# Side-chain preferences of a nanobody modelled against a NUDIX hydrolase

Target, a NUDIX hydrolase from Alphaproteobacteria: MASQETFVAQSGIIPYRNKGKDLEVLLITSVGSSRWILPKGHIEDGMSPRESATKEALEEAGVNGTVSTKKIGDYTYSKKEKKNGPIYKVDIYAMHVNFELEIWPEEGERRRKWMPIQEAIKSVNEKGLRSVIRHFSELMGK

Starting nanobody, numbered sequentially along the chain: QVQLVESGGGLVQAGGSLRLSCAASGSTGSPYVEGWYRQAPGKQRELVAAIKNNGYIKYADSVKGRFTLSRDNAKNTVYLQMNSLKPEDTAVYYCNVISEFLYWGQGTQVTVSS

Structure prediction before any mutation:
Amino acid sequence: MASQETFVAQSGIIPYRNKGKDLEVLLITSVGSSRWILPKGHIEDGMSPRESATKEALEEAGVNGTVSTKKIGDYTYSKKEKKNGPIYKVDIYAMHVNFELEIWPEEGERRRKWMPIQEAIKSVNEKGLRSVIRHFSELMGK
Amino acid sequence: QVQLVESGGGLVQAGGSLRLSCAASGSTGSPYVEGWYRQAPGKQRELVAAIKNNGYIKYADSVKGRFTLSRDNAKNTVYLQMNSLKPEDTAVYYCNVISEFLYWGQGTQVTVSS
């Protein structure tokens, strides 16, 4: 079994809000398969992972807010491709959402939905992503 | 450092018109979305009108048929023509640009008297 020695670097955001005592997170659908995911993308030249993740949350999910200074977790995934496709590593930062835009770059291309965090965990198919959301739930005491 | 500067606000009688302008003090890059939000006292900031880089324009239902958004590409300026103004249009109007970053103007007051 050939191992991947390098990852394609990505970063993303787990957008969250407190609704009373409940913790909610914002998920978006992937364009191709309409699976529930977090906003994420490749880290652009000249940007830190945190900055790039913030840009992806704005472009893909139409949200902005206060972003954690350090990543809260990461996960890997691979796309369904022929053998030897790249493995992606996604650094995840937490964003306390301050504002939701009503029109944003990828509006209409993706759905977005606030979910209680336990529902979000159940809604995500990608095992690594689910683990990151579960870890965030534990960090927030929920 | 980029700043968005709104102009054209003020006091106007109901039924009147105002034209808002938004210009950048520097480069916002290649905007994906440009437009206007407004915020009345005690309310959340809400969309008024915005244009995407593909030409699609979205209006809030409350302003359709009365407000017209336009863009002057040569001046890199976005305009909001507001006709048939109503007291409920009273708010601070904010220019908004989405490019690589989210930009907001400082806001311009529009007051519509009955």

All structures and outcomes described here were predicted by computation, and none was measured.

## 1. Variant S30R

S30R left predicted binding essentially unchanged. Neither the original serine nor the longer, positively charged arginine made lasting contact with the target from this CDR1 position. The starting design remained the template, the best design so far on which each new variant was built.

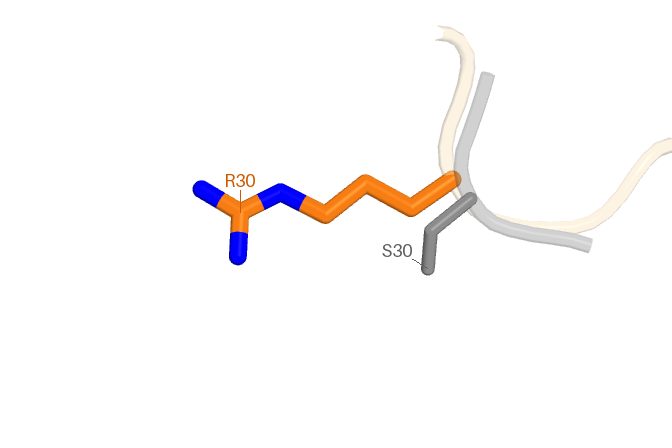
Close-up of S30R, with the old side chain in gray and the new one in orange; target residues, blue in these close-ups, are too distant to appear. In every panel, a dashed line is a polar contact in that particular model; a bond that most other predictions lack is treated as absent in the text.

## 2. Variant Y32K

With Y32K, predicted binding was stronger. Tyr32 in CDR1 had rested against the target's Pro105. Lysine preserved that contact and also formed a salt bridge with Glu59 on a target helix. Its long, partly aliphatic side chain can lie along a nonpolar surface while presenting a charge at its tip, and the new pairing presumably outweighed the repulsion from the target's nearby Lys55. This variant became the template.

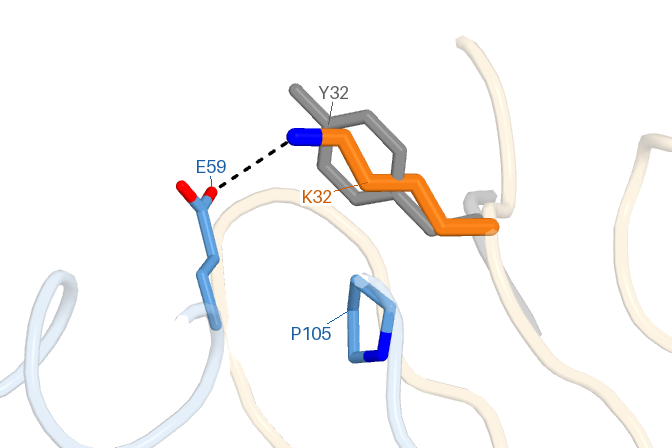
Close-up of Y32K with target residues Glu59 and Pro105.

## 3. Variant K58M

K58M was predicted to destabilize the complex. Lys58 in CDR2 had engaged a target loop through a hydrogen bond to the backbone of Glu102, nonpolar contact with Ile103 and a salt bridge with Glu107. Methionine, similar in length but uncharged, retained only the Ile103 contact. The binder's Lys52 took up a salt bridge with Glu107, which apparently did not compensate, and its Leu102 lost touch with the target's Leu101. The result suggested that the lysine's amino group mattered here, and Lys58 was retained.

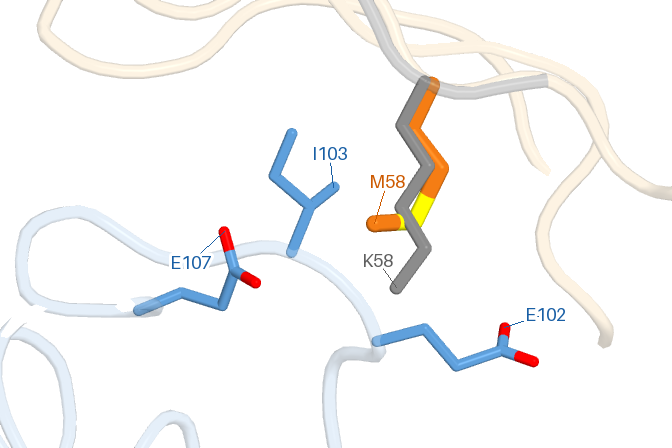
Close-up of K58M with target residues Glu102, Ile103 and Glu107.

## 4. Variant A50W+N96L+E100M

A50W+N96L+E100M came out far behind in the prediction, with the nanobody in a different pose. Ala50 in CDR2 had sat against the target's Ile103, whereas tryptophan lay against Leu58, Glu59 and Pro105 and hydrogen-bonded to Glu59. In CDR3, position 96 exchanged a marginal contact with the target's Leu101 for an equally faint one with Leu58. Position 100 left the target's Met47 and Lys55, as well as the like-charged Glu44, and merely grazed Arg50 and Glu51.

A bulky indole may not have fitted where a methyl group had met Ile103, but the effects of the three mutations could not be separated. None was carried forward.

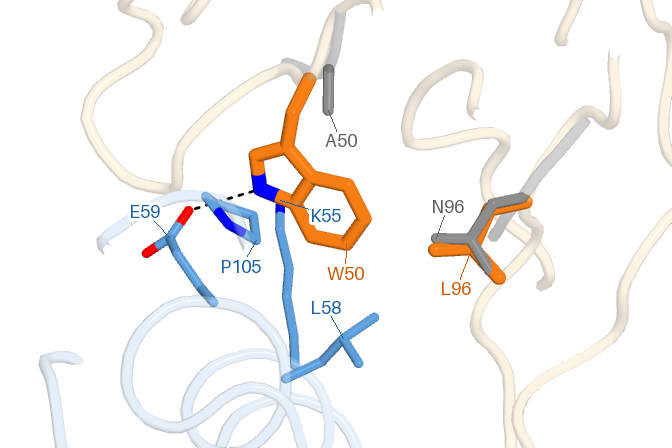
Close-up of A50W and N96L, with the old binder laid onto the new pose and target residues Lys55, Leu58, Glu59 and Pro105 drawn.

## 5. Variant I98P

Predicted affinity decreased sharply with I98P. Ile98 in CDR3 had occupied a hydrophobic patch formed by the target's Leu58, Leu101, Trp104 and Pro105. The pose changed, and proline touched only the target's Lys55. Because proline restricts the backbone and lacks an amide hydrogen, it may have distorted this part of CDR3 as well as removing a branched side chain from the patch. The template was unchanged.

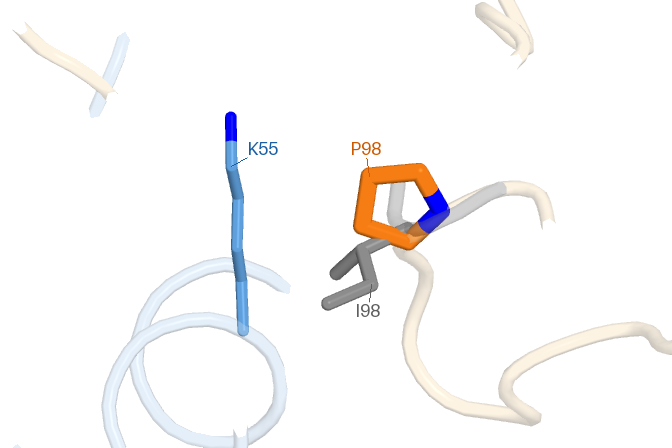
Close-up of I98P, with the old binder laid onto the new pose and target residue Lys55 drawn.

## 6. Variant S30R

On the template containing Lys32, S30R made no appreciable difference to the prediction. Position 30 again stayed clear of the target with either side chain. The binder's Ile98 lost its contact with the target's Trp104, at no evident cost, and the mutation was not adopted.

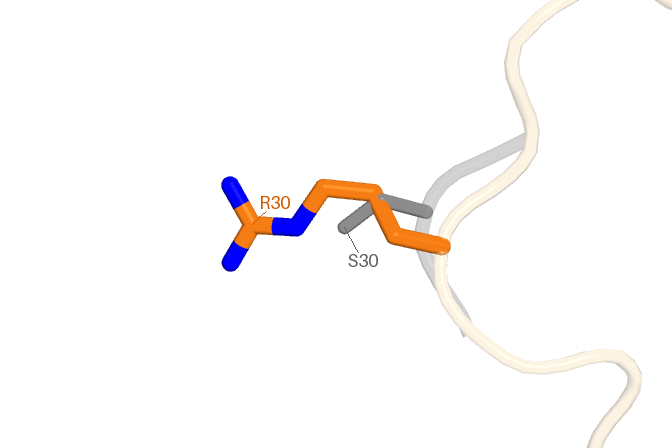
Close-up of S30R, with no target residue near enough to be drawn.

## 7. Variant I98V

I98V was favored by the calculation. Valine, one carbon smaller than isoleucine, kept the contacts with the target's Leu58 and Pro105 but no longer reached Leu101 or Trp104. The contacts alone did not explain the gain. One possibility is that isoleucine slightly crowded the patch, while valine relieved this and, unlike proline, preserved the branched shape and an ordinary backbone. The variant became the new template.

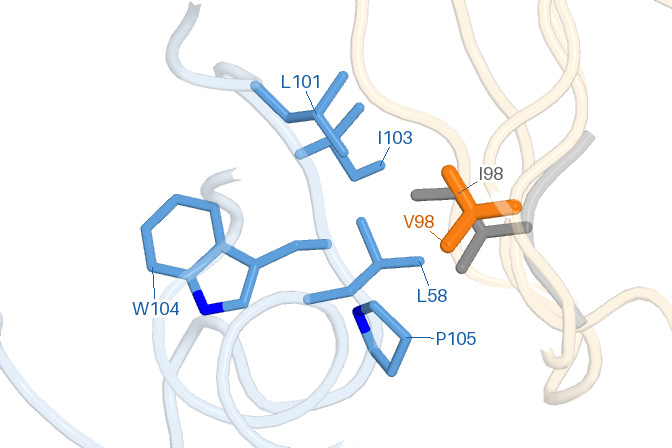
Close-up of I98V with target residues Leu58, Leu101, Ile103, Trp104 and Pro105.

## 8. Variant E100Y

E100Y came out level with the template in the prediction. Glu100 in CDR3 had leaned against the target's Lys55, and tyrosine did the same while extending to Met47. Exchanging an acid for an aromatic ring thus had little net effect, which suggested that the negative charge was dispensable. The mutation was not kept.

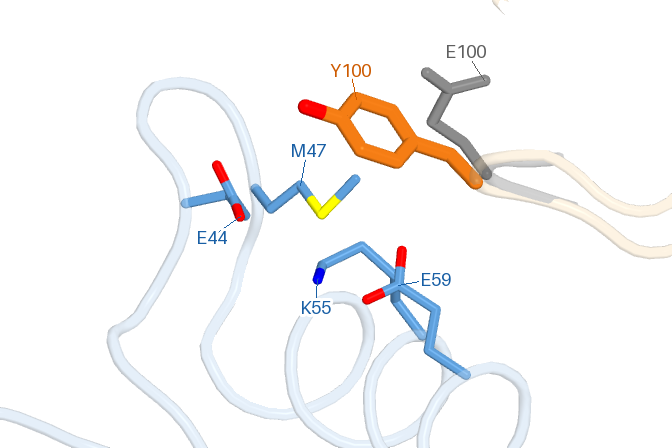
Close-up of E100Y with target residues Glu44, Met47, Lys55 and Glu59.

## 9. Variant V33L+E34M+E100P

V33L+E34M+E100P was predicted to stabilize the complex. In CDR1, Val33 had touched the target's Ile103, Trp104 and Pro105, while leucine met only Ile103. Position 34 had no persistent contact as either glutamate or methionine. In CDR3, Pro100 lay against the target's Lys55, as glutamate had.

The added contacts arose at neighboring binder residues: Lys32 settled against the target's Glu59, and Phe101 against Met47 and Glu51. Proline may have held CDR3 in a shape that presented Phe101 well, although no mutation was isolated and none could be credited individually. All three entered the template.

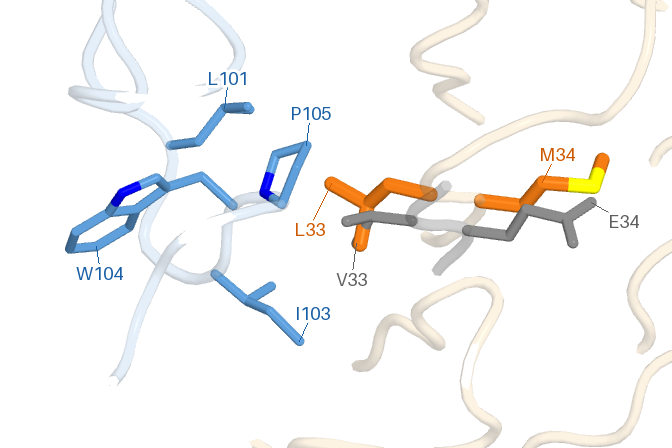
Close-up of V33L and E34M with target residues Leu101, Ile103, Trp104 and Pro105.

## 10. Variant F101V

Predicted binding was much weaker with F101V. Phe101 in CDR3 had covered the target's Met47 and the helical residues Glu51, Thr54 and Lys55. Valine lost this whole surface and only brushed the target's Leu58, while the binder's Arg45 parted from the target's Phe99. A broad aromatic ring can span methionine and the aliphatic portions of polar side chains, and valine was probably too short to do so. Phe101 was retained.

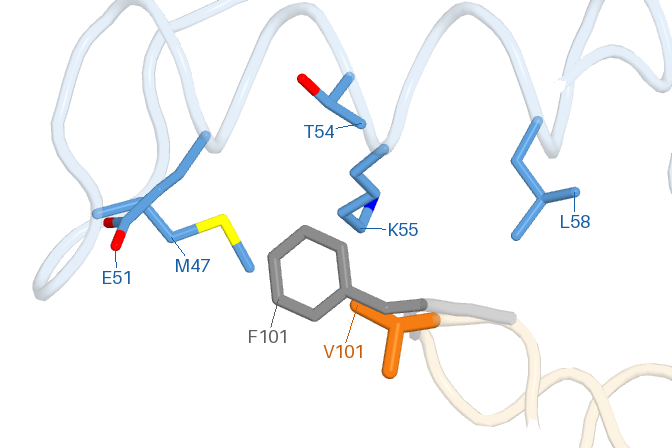
Close-up of F101V with target residues Met47, Glu51, Thr54, Lys55 and Leu58.

## 11. Variant K32M+V98A+F101R

The calculation strongly disfavored K32M+V98A+F101R. Met32 kept the contacts that lysine had made with the target's Glu59 and Pro105, though without a charge, and Ala98 still touched the target's Leu58. Arg101 made only glancing contact with the target's Glu51 and Leu58, leaving the surface that phenylalanine had covered. The binder's Leu47 also lost its backbone hydrogen bond to the target's Glu102.

Removal of the ring was a plausible cause, given F101V, but the other mutations may have contributed. The template stayed as it was.

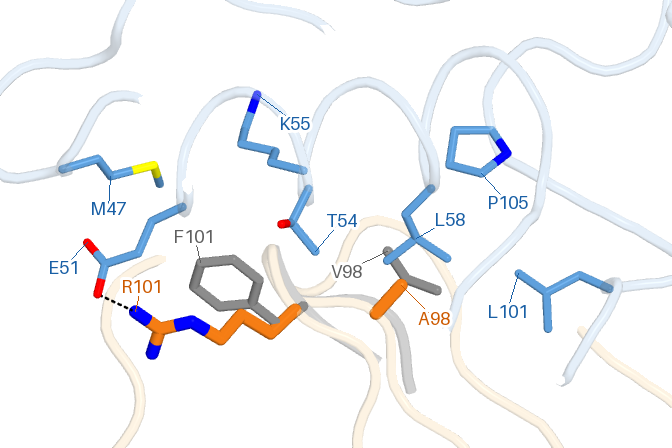
Close-up of F101R and V98A with target residues Met47, Glu51, Thr54, Lys55, Leu58, Leu101 and Pro105.

## 12. Variant N54S

Predicted affinity held steady with N54S. Neither small polar side chain engaged the target from this CDR2 position. The nearby binder residue Lys52 gained a hydrogen bond to the backbone of the target's Trp104, without discernible benefit, and the mutation was set aside.

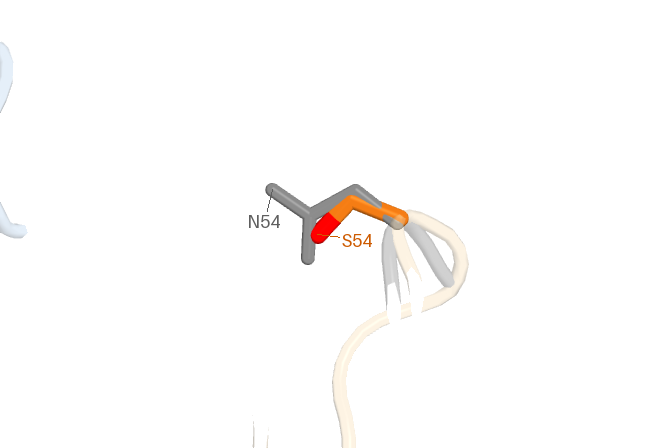
Close-up of N54S, with no target residue within drawing distance.

## 13. Variant L102F

L102F came out behind in the prediction. Leu102 in CDR3 had rested against the target's Leu58 and Asn64, and phenylalanine additionally reached Phe99 and Leu101. However, the binder's framework lost ground at the same site. Tyr37 gave up its contact with the target's Leu101 and its hydrogen bond to the Glu102 backbone, and Arg45 separated from Phe99. The larger ring appeared to compete with the framework for this surface, so leucine was kept.

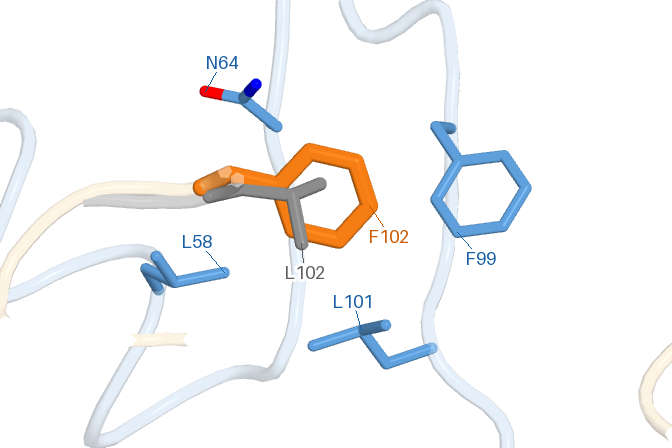
Close-up of L102F with target residues Leu58, Asn64, Phe99 and Leu101.

## 14. Variant G29R+S30R+N54S

G29R+S30R+N54S was neither favored nor disfavored by the calculation. In CDR1, Arg29 formed a salt bridge with the target's Glu44, where glycine had made no sustained contact. Positions 30 and 54 remained away from the target, and the binder's Arg45 lost contact with the target's Phe99. The new ion pair may have been too exposed to add much, or been offset by that loss. The template was retained.

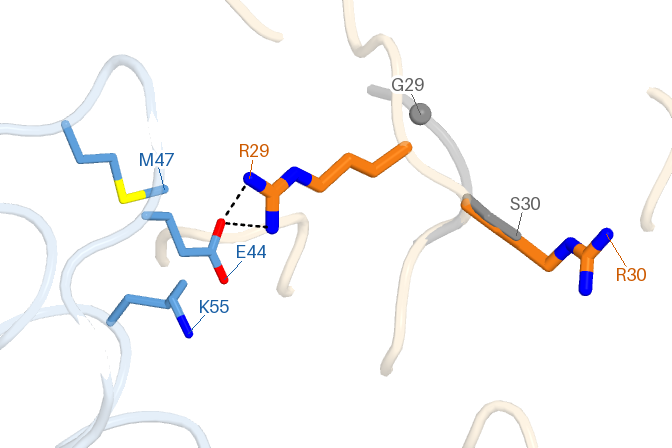
Close-up of G29R and S30R with target residues Glu44, Met47 and Lys55.

## 15. Variant T28I

With T28I, predicted binding was about the same. Neither threonine nor isoleucine contacted the target consistently from this CDR1 position, so the added hydrophobic surface presumably had no partner. The mutation was not carried forward.

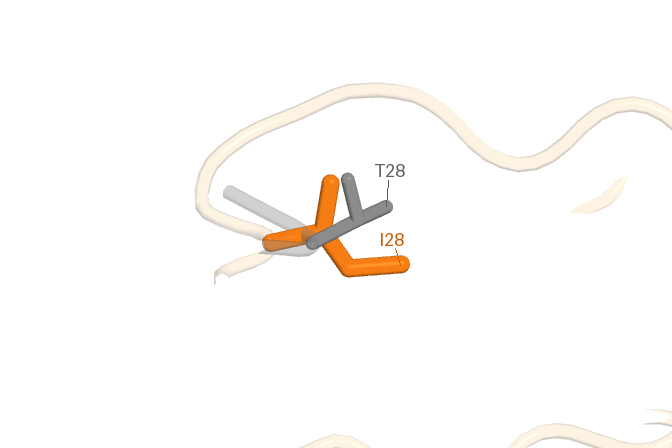
Close-up of T28I, with no target residue close enough to appear.

## 16. Variant T28I+P31I+S99T

T28I+P31I+S99T left the predicted stability of the complex much as before. Positions 28 and 31 in CDR1 and position 99 in CDR3 had no regular contact with the target before or after mutation. The binder's Lys32 no longer rested against the target's Glu59, with no clear penalty overall. The template was again unchanged.

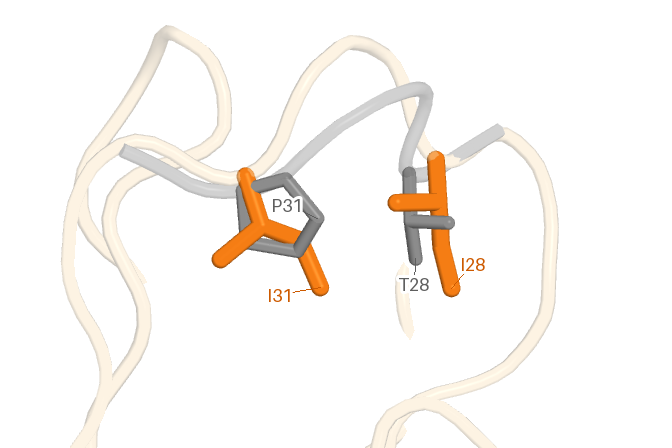
Close-up of T28I and P31I, with no target residue near enough to be shown.

## The final design and the preferences of the target

The best design was variant 9, which carried Y32K+V33L+E34M+I98V+E100P relative to the start. Its predicted binding was much stronger than that of the starting nanobody, and its interface was modelled with confidence.

Final sequence: QVQLVESGGGLVQAGGSLRLSCAASGSTGSPKLMGWYRQAPGKQRELVAAIKNNGYIKYADSVKGRFTLSRDNAKNTVYLQMNSLKPEDTAVYYCNVVSPFLYWGQGTQVTVSS

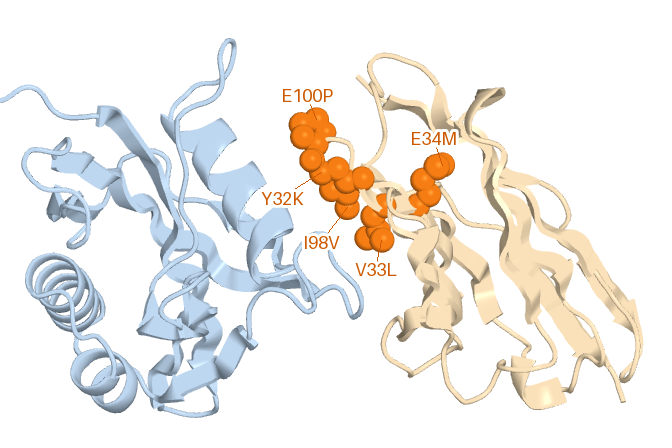
The whole final complex, with the target in pale blue, the binder in pale orange and the side chains that differ from the start as orange spheres.

Along the target's helical face, the predictions favored a broad aromatic side chain at binder position 101, covering Glu51, Thr54, Lys55 and the adjacent Met47. Against the target's Leu58 they favored moderately sized aliphatic residues, the binder's Val98 and Leu102. Lysine was preferred to tyrosine at position 32, beside the target's Glu59 and Pro105, although its salt bridge did not persist in the final model. Position 100 appeared more tolerant, accepting glutamate, tyrosine or, in combination, proline.

On the target loop from Leu101 to Glu107, the predictions favored Lys58 in the binder, which combined backbone hydrogen bonding with a salt bridge. The binder's Leu33, Leu47, Ala50, Lys52, Tyr56 and Lys58 surrounded the target's Ile103, while Tyr37, Leu47 and Lys52 added hydrogen bonds to the loop. Framework residues Tyr37, Arg45 and Trp104 covered the target's Phe99. Most of these supporting positions were never varied alone, so their ideal side chains remained unknown.

The predictions argued against losing the ring at binder position 101, removing the charge at 58, or introducing proline at 98 or phenylalanine at 102. Tryptophan at 50 was suspect, though tested only in combination, and mutations at 28 to 31, 54 and 99 brought no clear gain. Overall, the calculations favored side chains that fitted without displacing their neighbors over those that simply touched more of the target.